Researcher: The target is the sulfur carrier protein ThiS from Bacillaceae.

Target sequence: MKSIQLNGKTIELPETVHCIQDLLELYKLENRIVVVEVNKEIIYKEQYTAQALSDRDTVEIVHFVGGG

Starting nanobody, numbered sequentially along the chain: EVQLLESGGGEVQPGGSLRLSCAASGFTISDYYMSWYRQAPGKQREWVSVIAPSGNTLYAESVKGRFTISRDNAKNTLYLQMSSLRAEDTAVYYCTSFERNDVSDLDEPDYWGQGTLVTVKP

Computed backbone of the complex, before any changes:
């Protein structure tokens, strides 16, 4: 069971969540304009499926009103 | 009390450049997501660019390669360098700041400046 910091809060990741793309889908953000940072490094959309989530990662996700 | 004061707007010819400034007070801009929005006459506000506390930046597709967001933390000031301006960039530009919200919530800026008008002549 992995735990990460997401937007400053500790969450336990479901076993089905392995990468940033999975995390975005969990929160229904996969089609939104977002900024994603893992451990203070920006993760671009092309990297979402390749960016694995590890125990104790710090993840920031901010989404915007303005793409619609 | 939080205040955001934009300046630098004006008239410019197509292909021209402008630099917008936003002086912030009441908080430290490097601790927040700072962004620019714009609103053209008769249209909805749209997001333009953001700079994260980390310094990482992201841009709307319509301005990529033409606009650069930056900040001077010592002056607590946010900037938007605009180049290759087009008529469709005509809008009131707003400096904004975000407090981080629960990831399941829709983010809206908590604070807005009064806006500075950019007019790109036809």
């Amino acid at each position: 069971m992995k735990s990460i910091q997401l937007n400053g809060k500790t969450i336990e990741l479901p076993e089905t969540v392995h990468c940033i793309q999975d995390l975005l889908e969990l929160y229904k953000l996969e089609n939104r304009i977002v900024v994603v940072e893992v451990n203070k490094e920006i993760i671009y959309k092309e990297q979402y499926t390749a960016q694995a989530l590890s125990d104790r990662d710090t993840v920031e996700i901010v989404h915007f009103v303005g793409g619609g | 009390e939080v205040q955001l004061l934009e300046s630098g707007g004006g008239e410019v010819q197509p292909g021209g450049s402008l630099r917008l400034s936003c002086a912030a007070s009441g908080f430290t801009i490097s601790d927040y997501y700072m962004s620019w929005y714009r609103q053209a006459p008769g249209k909805q506000r749209e997001w333009v660019s953001v700079i994260a506390p980390s310094g990482n930046t992201l841009y709307a597709e319509s301005v990529k390669g033409r606009f650069t967001i930056s900040r001077d933390n010592a002056k607590n000031t946010l900037y938007l360098q605009m180049s290759s301006l087009r008529a469709e960039d005509t809008a009131v530009y707003y400096c904004t700041s975000f407090e981080r919200n629960d990831v399941s919530d829709l983010d809206e800026p908590d604070y807005w400046g009064q806006g500075t008008l950019v007019t790109v002549k036809p």

Modeller: All structures and binding effects here are model predictions, so experiments might show something different.

Researcher: Judge the binder variant with Ala52 to Thr and Leu106 to Ser: does binding drop?

Modeller: No, predicted binding climbs sharply, and this becomes the parent for the next round. In CDR2, Ala52 hardly reaches target Glu37, whereas Thr packs against it and adds a hydrogen bond, though binder Tyr33 and Ser54 lose theirs to it. In CDR3, Ser106 gives up leucine's contact with target His63, which now hydrogen-bonds to binder Asp107. Either edit could drive the gain.

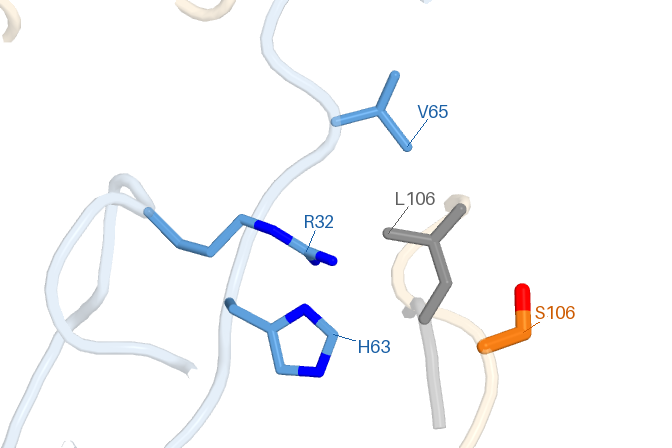
Leu106 to Ser near target Arg32, His63 and Val65, with the old side chain gray, the new one orange and target residues blue. In every panel, a dashed line is a polar contact in that particular model; the description keeps to bonds found in a majority of the models.

Researcher: Do Ser54 to Arg and Phe98 to Ile make it bind better?

Modeller: Yes, modelled binding goes up, and both edits carry forward. Ser54 only brushes target Glu37 and Lys40, while the longer Arg lies against Lys40 despite their shared positive charge. Ile98 keeps phenylalanine's hydrophobic contact with target Val62 but loses that with Phe64. The added reach at 54 may help, but the two effects can't be separated.

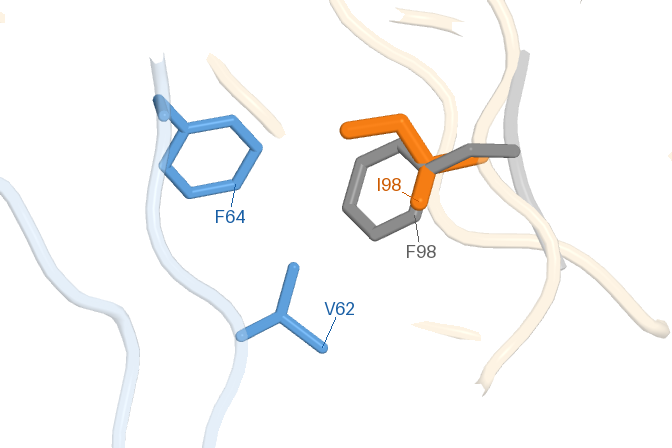
Phe98 to Ile beside target Val62 and Phe64.

Researcher: Is Arg100 to Leu likely to strengthen binding?

Modeller: Yes, stronger binding is predicted, and Leu100 joins the parent. This CDR3 residue still rests against target Asn7 and Glu60, but its salt bridge to Glu60 goes. Binder Tyr33 now hydrogen-bonds to that glutamate, and binder Val50 meets target Val35. Leucine may supply the packing without the cost of stripping water from a charge.

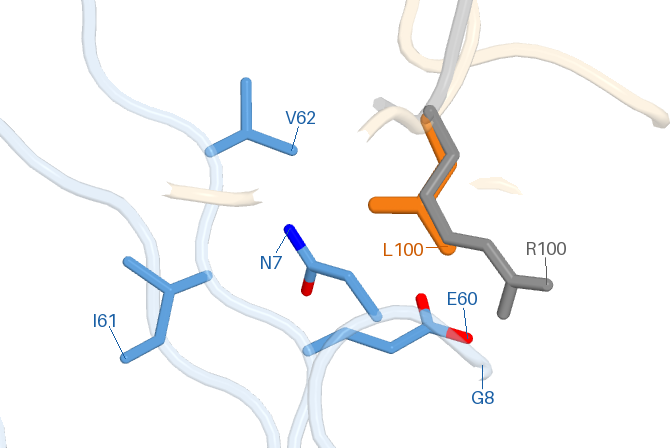
Arg100 to Leu among target Asn7, Glu60 and Val62.

Researcher: How does binding shift, if at all, with Thr52 to Gln and Arg54 to Gln?

Modeller: It shifts far downward in the prediction, so the parent stays. There, Thr52 hydrogen-bonds to target Glu37 and Arg54 leans on target Lys40. The variant can't be placed reliably on the target, so its contacts offer no explanation. Glutamine may simply be too long for position 52.

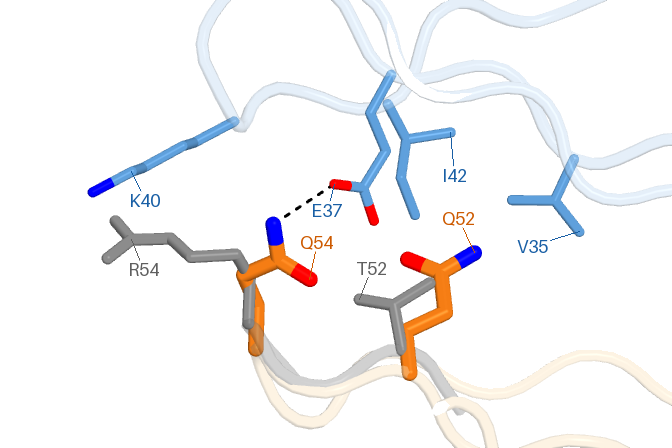
Thr52 to Gln and Arg54 to Gln, with target Val35, Glu37, Lys40 and Ile42.

Researcher: Judge Asn101 to Arg with Asp107 to Gly: does binding drop?

Modeller: No, computed binding climbs, and this is the new parent. Residue 101 hydrogen-bonds to target Asn7 through its backbone either way. Removing Asp107 sacrifices a salt bridge to target Arg32 and contacts with His63 and Phe64, but Gly forms a backbone-to-backbone hydrogen bond with target Val65, which binder Glu108 now also touches. Glycine's flexibility plausibly lets the chains pair, though Arg101 may contribute.

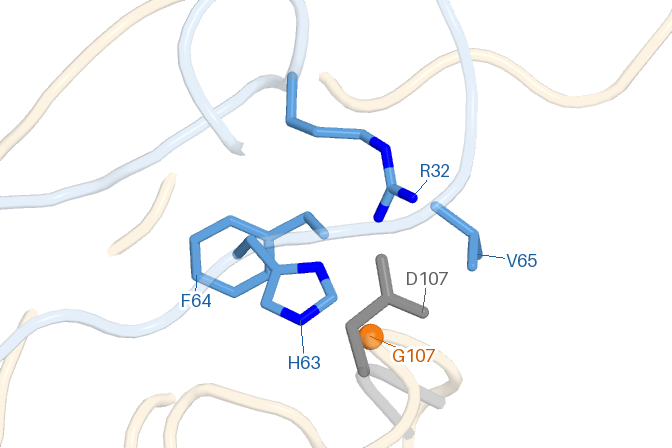
Asp107 to Gly alongside target Arg32, His63, Phe64 and Val65.

Researcher: Does Thr52 to His improve binding?

Modeller: No, it is predicted to bind much worse, and Thr stays. His still hydrogen-bonds to target Glu37, but trades packing on target Val35 and Glu37 for Ile42, and binder Asn56 loses its bond to Glu37. As a lone edit, this suggests that the hydrogen bond is not enough: the side chain must also fit compactly.

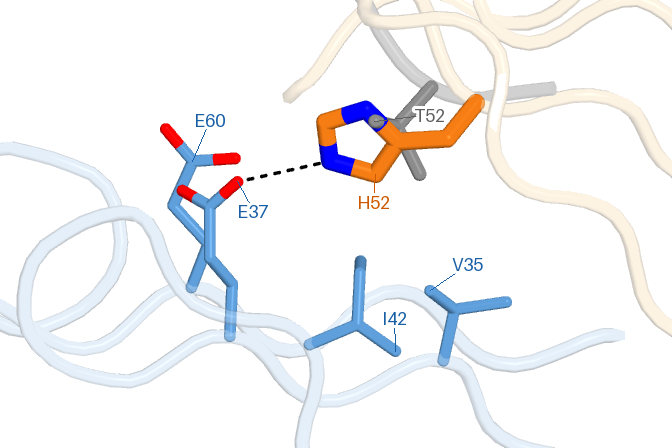
Thr52 to His near target Val35, Glu37 and Ile42.

Researcher: Are Val103 to Asn and Gly107 to Val likely to strengthen binding?

Modeller: No, they are expected to weaken it greatly, and neither is kept. Val103 sits in a hydrophobic patch of target Leu6, Tyr27 and Ile61, with its backbone bonded to target His63. Polar Asn loses all of this and only grazes target Asn7. Val107 also loses glycine's backbone bond to target Val65, so two apparent CDR3 anchors go together.

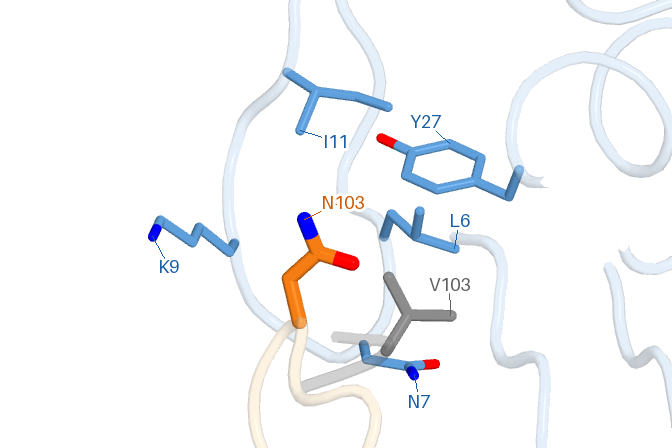
Val103 to Asn near target Leu6, Asn7 and Tyr27, with the old binder laid onto the new pose.

Researcher: Could you tell me how binding shifts with Thr52 to Ala and Arg54 to Ser?

Modeller: It shifts downward in the model, so these starting residues are not restored. Ala52 lacks threonine's packing on target Val35 and its hydrogen bond to Glu37. Ser54 bonds to that glutamate instead, but loses the contact with target Lys40 and the salt bridge to target Glu60 that Arg54 makes in this parent. One replacement bond apparently doesn't cover those losses.

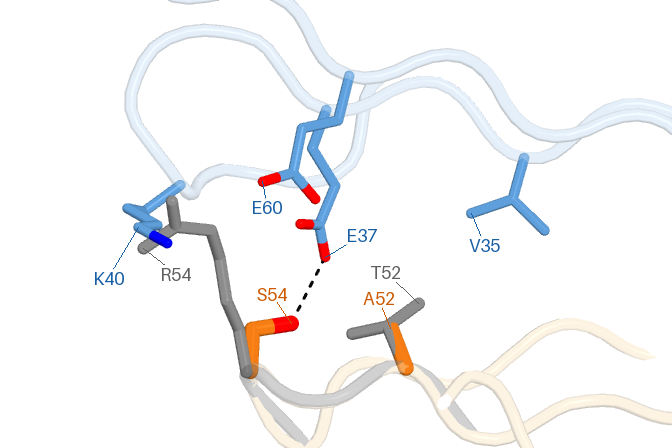
Thr52 to Ala and Arg54 to Ser, with target Val35, Glu37, Lys40 and Glu60.

Researcher: Judge Arg54 to Lys with Asn56 to Leu: does binding drop?

Modeller: Yes, predicted binding drops steeply, and the parent stands. Lys54 preserves arginine's packing on target Lys40 and salt bridge to Glu60. Leu56 still touches target Ile42, but cannot make asparagine's hydrogen bonds to target Glu37 and the Lys40 backbone. Losing that amide is the likelier cause, although it isn't isolated.

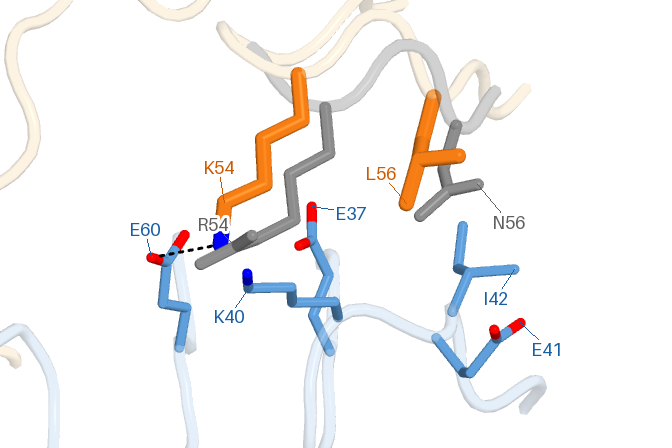
Arg54 to Lys and Asn56 to Leu, with target Glu37, Lys40, Ile42 and Glu60.

Researcher: Do Arg54 to His and Leu58 to Val give better binding?

Modeller: No, modelled binding is worse, so both are set aside. His54 still meets target Lys40 but offers Glu60 a hydrogen bond in place of a salt bridge. Leu58 spans target Val35, Ile42 and Tyr44, and the shorter Val misses Tyr44. Binder Tyr33, Val50 and Thr52 also leave target Val35, suggesting a looser fit.

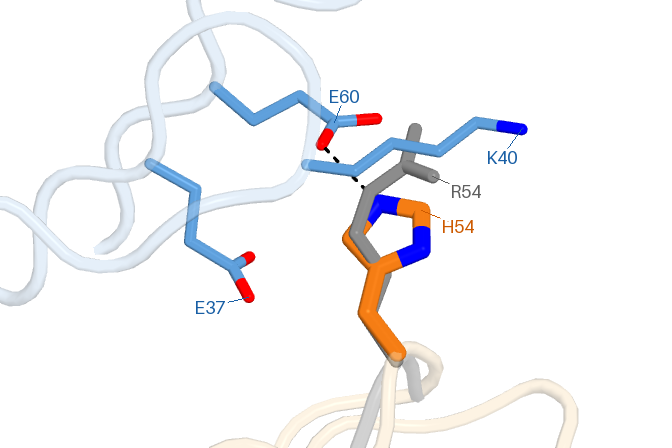
Arg54 to His beside target Glu37, Lys40 and Glu60.

Researcher: Are Val50 to Leu and Ser104 to Trp likely to tighten binding?

Modeller: No, the prediction is much weaker binding, and the parent is unchanged. Leu50 touches target Val35 and Phe64 just as Val does, and Trp104 packs against target Tyr27, which Ser scarcely reaches. Binder Thr52 loses its contact with Val35, so crowding is possible, but the contacts don't explain so large a fall.

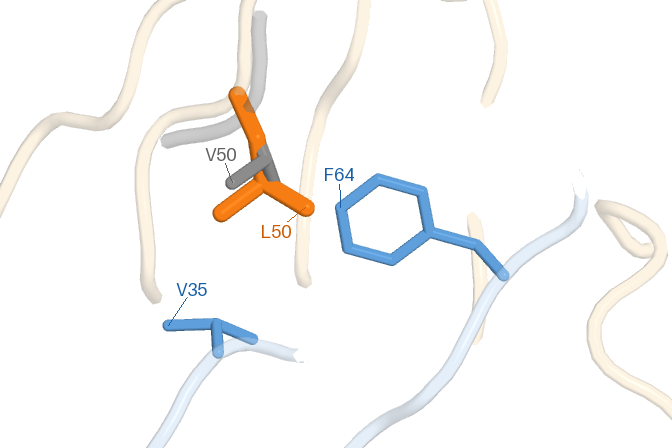
Val50 to Leu with target Val35 and Phe64.

Researcher: Which way, if any, does binding shift with Leu58 to Tyr and Gly107 to Thr?

Modeller: Computed binding shifts sharply downward, and neither edit survives. Tyr58 keeps leucine's target partners, Val35, Ile42 and Tyr44. Thr107 loses the backbone bond to target Val65, and the binder's framework Tyr37 loses its own bond there. Disturbed pairing near the target's tail may be responsible, despite a new backbone bond from binder Arg45 to target Gly67.

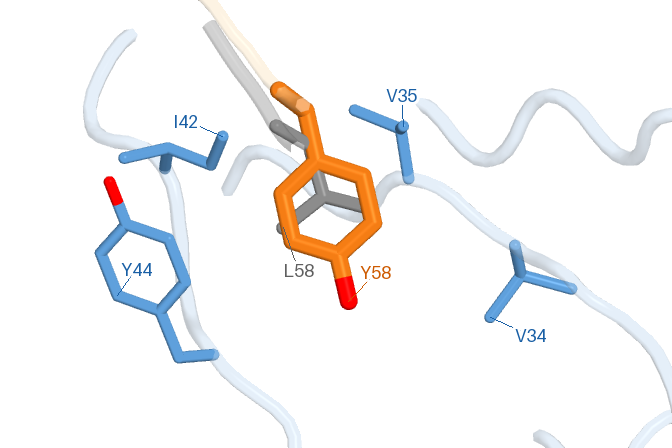
Leu58 to Tyr among target Val35, Ile42 and Tyr44.

Researcher: Judge Ser35 to Arg with Asn56 to Asp: does binding drop?

Modeller: Yes, it drops heavily in the prediction, and both are discarded. Binder Arg35 lies against target Phe64, which Ser only skims. Asp56 keeps touching target Ile42, but cannot donate asparagine's hydrogen bonds and puts a negative charge beside target Glu37. Repulsion is a plausible cause, and arginine's bulk may add to it.

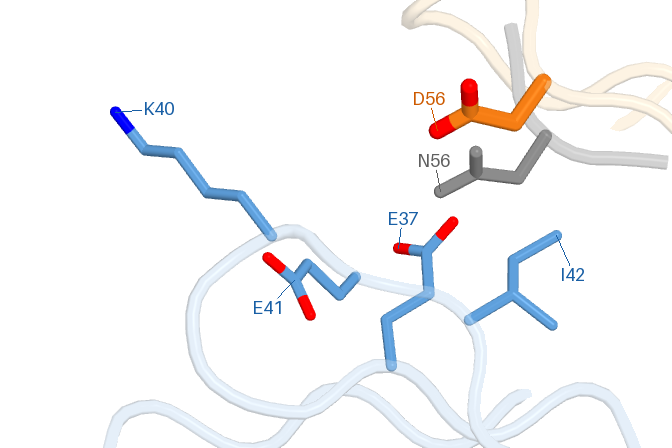
Asn56 to Asp near target Glu37, Lys40 and Ile42.

Researcher: Do Ile29 to Val and Arg101 to Gly make it bind better?

Modeller: No, it is expected to bind worse, so the parent remains. Position 29 in CDR1 has no lasting target contact either way, and Gly101 keeps the backbone bond to target Asn7. Direct contacts therefore explain little. Binder Gly107 does lose its bond to target Val65, perhaps because CDR3 becomes more mobile.

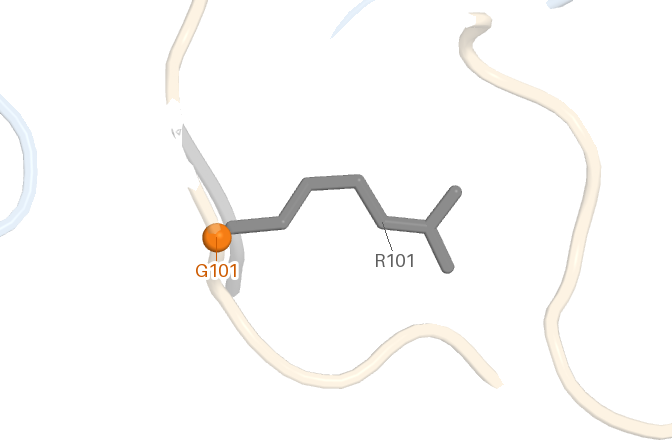
Arg101 to Gly, with no target residue close enough to draw.

Researcher: Are Tyr33 to Lys and Thr52 to Lys likely to strengthen binding?

Modeller: No, they are predicted to weaken it severely and aren't adopted. In the parent, Tyr33 covers target Val35 and Val62, while Thr52 meets target Val35 and Glu37. No dependable arrangement emerges for the variant, so it is only an inference that long, charged side chains suit those valines poorly.

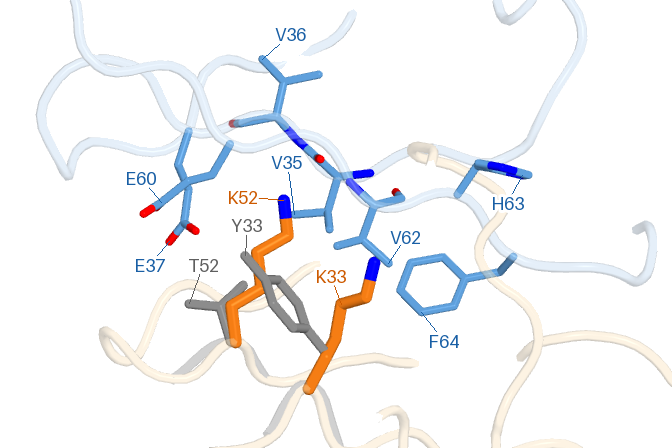
Tyr33 to Lys and Thr52 to Lys, laid onto the parent's pose near target Val35, Glu37 and Val62.

Researcher: Can you say how binding shifts with Thr52 to Ser and Arg101 to Phe?

Modeller: It shifts a long way down in the model, leaving the parent in place. Ser52 retains the hydrogen bond to target Glu37 but, lacking threonine's methyl group, loses the packing on Val35 and Glu37. Phe101 loses the backbone bond to target Asn7. Both losses could matter.

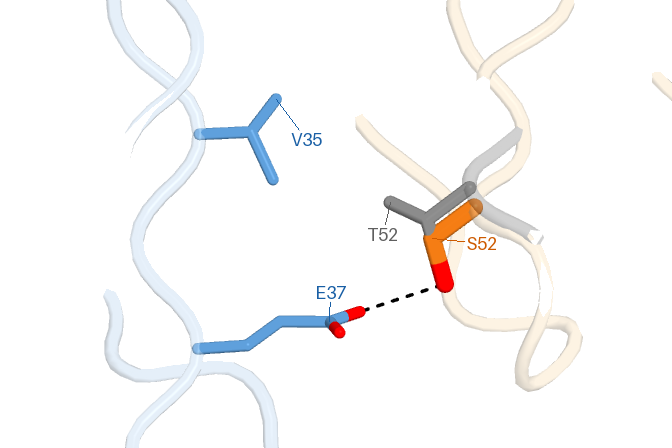
Thr52 to Ser beside target Val35 and Glu37.

Researcher: Judge Tyr33 to Leu with Val103 to Phe: does binding drop?

Modeller: Yes, predicted binding drops greatly, and neither edit is retained. The parent's Tyr33 rests on target Val35 and Val62, and its Val103 on target Leu6, Tyr27 and Ile61. The variant's placement is too uncertain to read contacts from. Both replacements are hydrophobic, so shape probably matters at one or both sites.

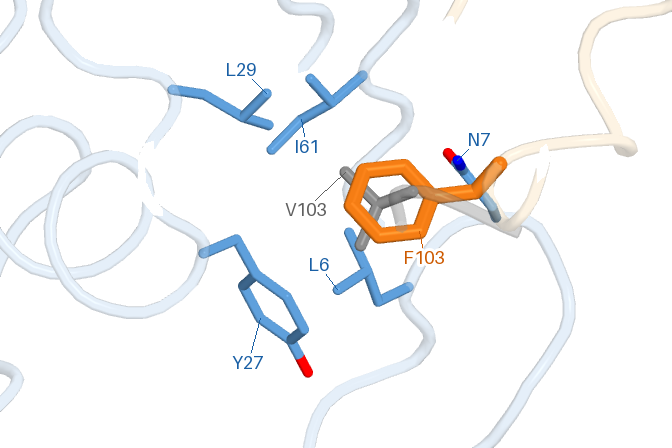
Val103 to Phe near target Leu6, Tyr27 and Ile61.

Researcher: Do Tyr33 to Arg and Leu100 to Asn improve binding?

Modeller: No, computed binding is far worse, and the parent holds. Arg33 gains a salt bridge to target Glu60 and keeps Val62, but loses Val35. Binder Arg54 meanwhile loses its own bridge to Glu60, so the charge pair merely changes hands. Asn100 gives up leucine's packing on target Asn7. The pair seems to surrender packing for little return.

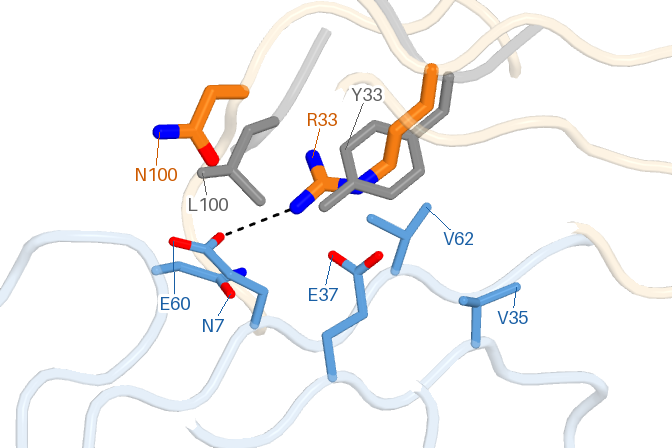
Tyr33 to Arg and Leu100 to Asn, with target Asn7, Val35, Glu60 and Val62.

Researcher: Are Ser106 to Thr and Gly107 to Leu likely to strengthen binding?

Modeller: No, weaker binding is expected, and both are left out. Ser106 only brushes target His63, and Thr makes no stable contact. Leu107 gains packing on target Val62 and His63 but loses the backbone bond to Val65, as Val and Thr do at this position. That pairing may be worth more than the added side chain.

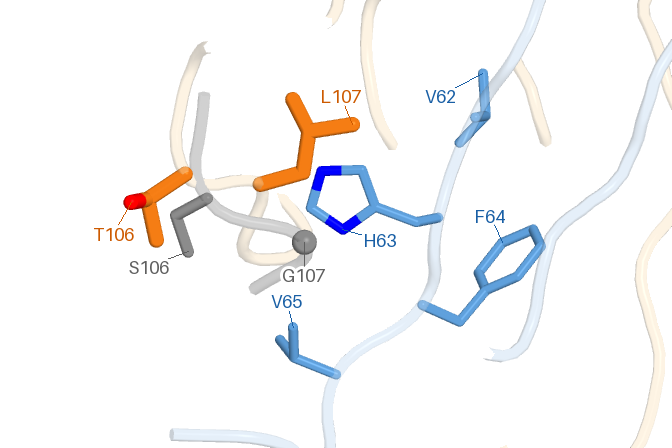
Ser106 to Thr and Gly107 to Leu along target Val62, His63, Phe64 and Val65.

Researcher: Which design comes out best overall?

Modeller: The one from round five, predicted to bind far better than the start, with a confidently modelled interface. It carries Thr52, Arg54, Ile98, Leu100, Arg101, Ser106 and Gly107.

Final sequence: EVQLLESGGGEVQPGGSLRLSCAASGFTISDYYMSWYRQAPGKQREWVSVITPRGNTLYAESVKGRFTISRDNAKNTLYLQMSSLRAEDTAVYYCTSIELRDVSDSGEPDYWGQGTLVTVKP

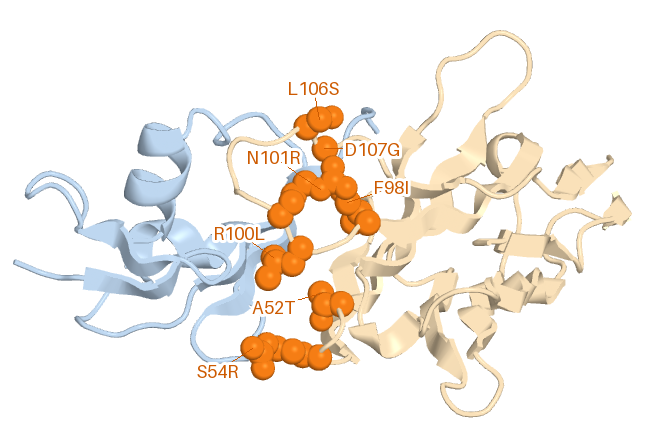
The whole final complex, with the target pale blue, the binder pale orange and side chains that differ from the start as orange spheres.

Researcher: What does this target want from a binder?

Modeller: The predictions favor closely fitted hydrophobic contact across the target's strands. Binder Tyr33, Val50 and Leu58 gather around target Val35, binder Ile98 covers target Val62, and framework Trp47 meets target Ile33 and Phe64. In CDR3, compact Val103 suits the target's Leu6, Tyr27 and Ile61 patch, and Leu is preferred to Arg at 100.

Around target Glu37, they favor small, neutral hydrogen-bond donors, binder Thr52 and Asn56, with binder Arg54 reaching target Glu60. They also favor a CDR3 backbone free to bond with target Asn7, His63 and Val65, the last through binder Gly107.

The predictions disfavor bulk or lost packing at binder position 52, acidic or nonpolar replacements at 56, positive charge at 33, polar or oversized residues at 103, and a side chain at 107. Only Thr over His at 52 and Leu over Arg at 100 rest on single edits; the other preferences are inferred from paired edits and modelled contacts.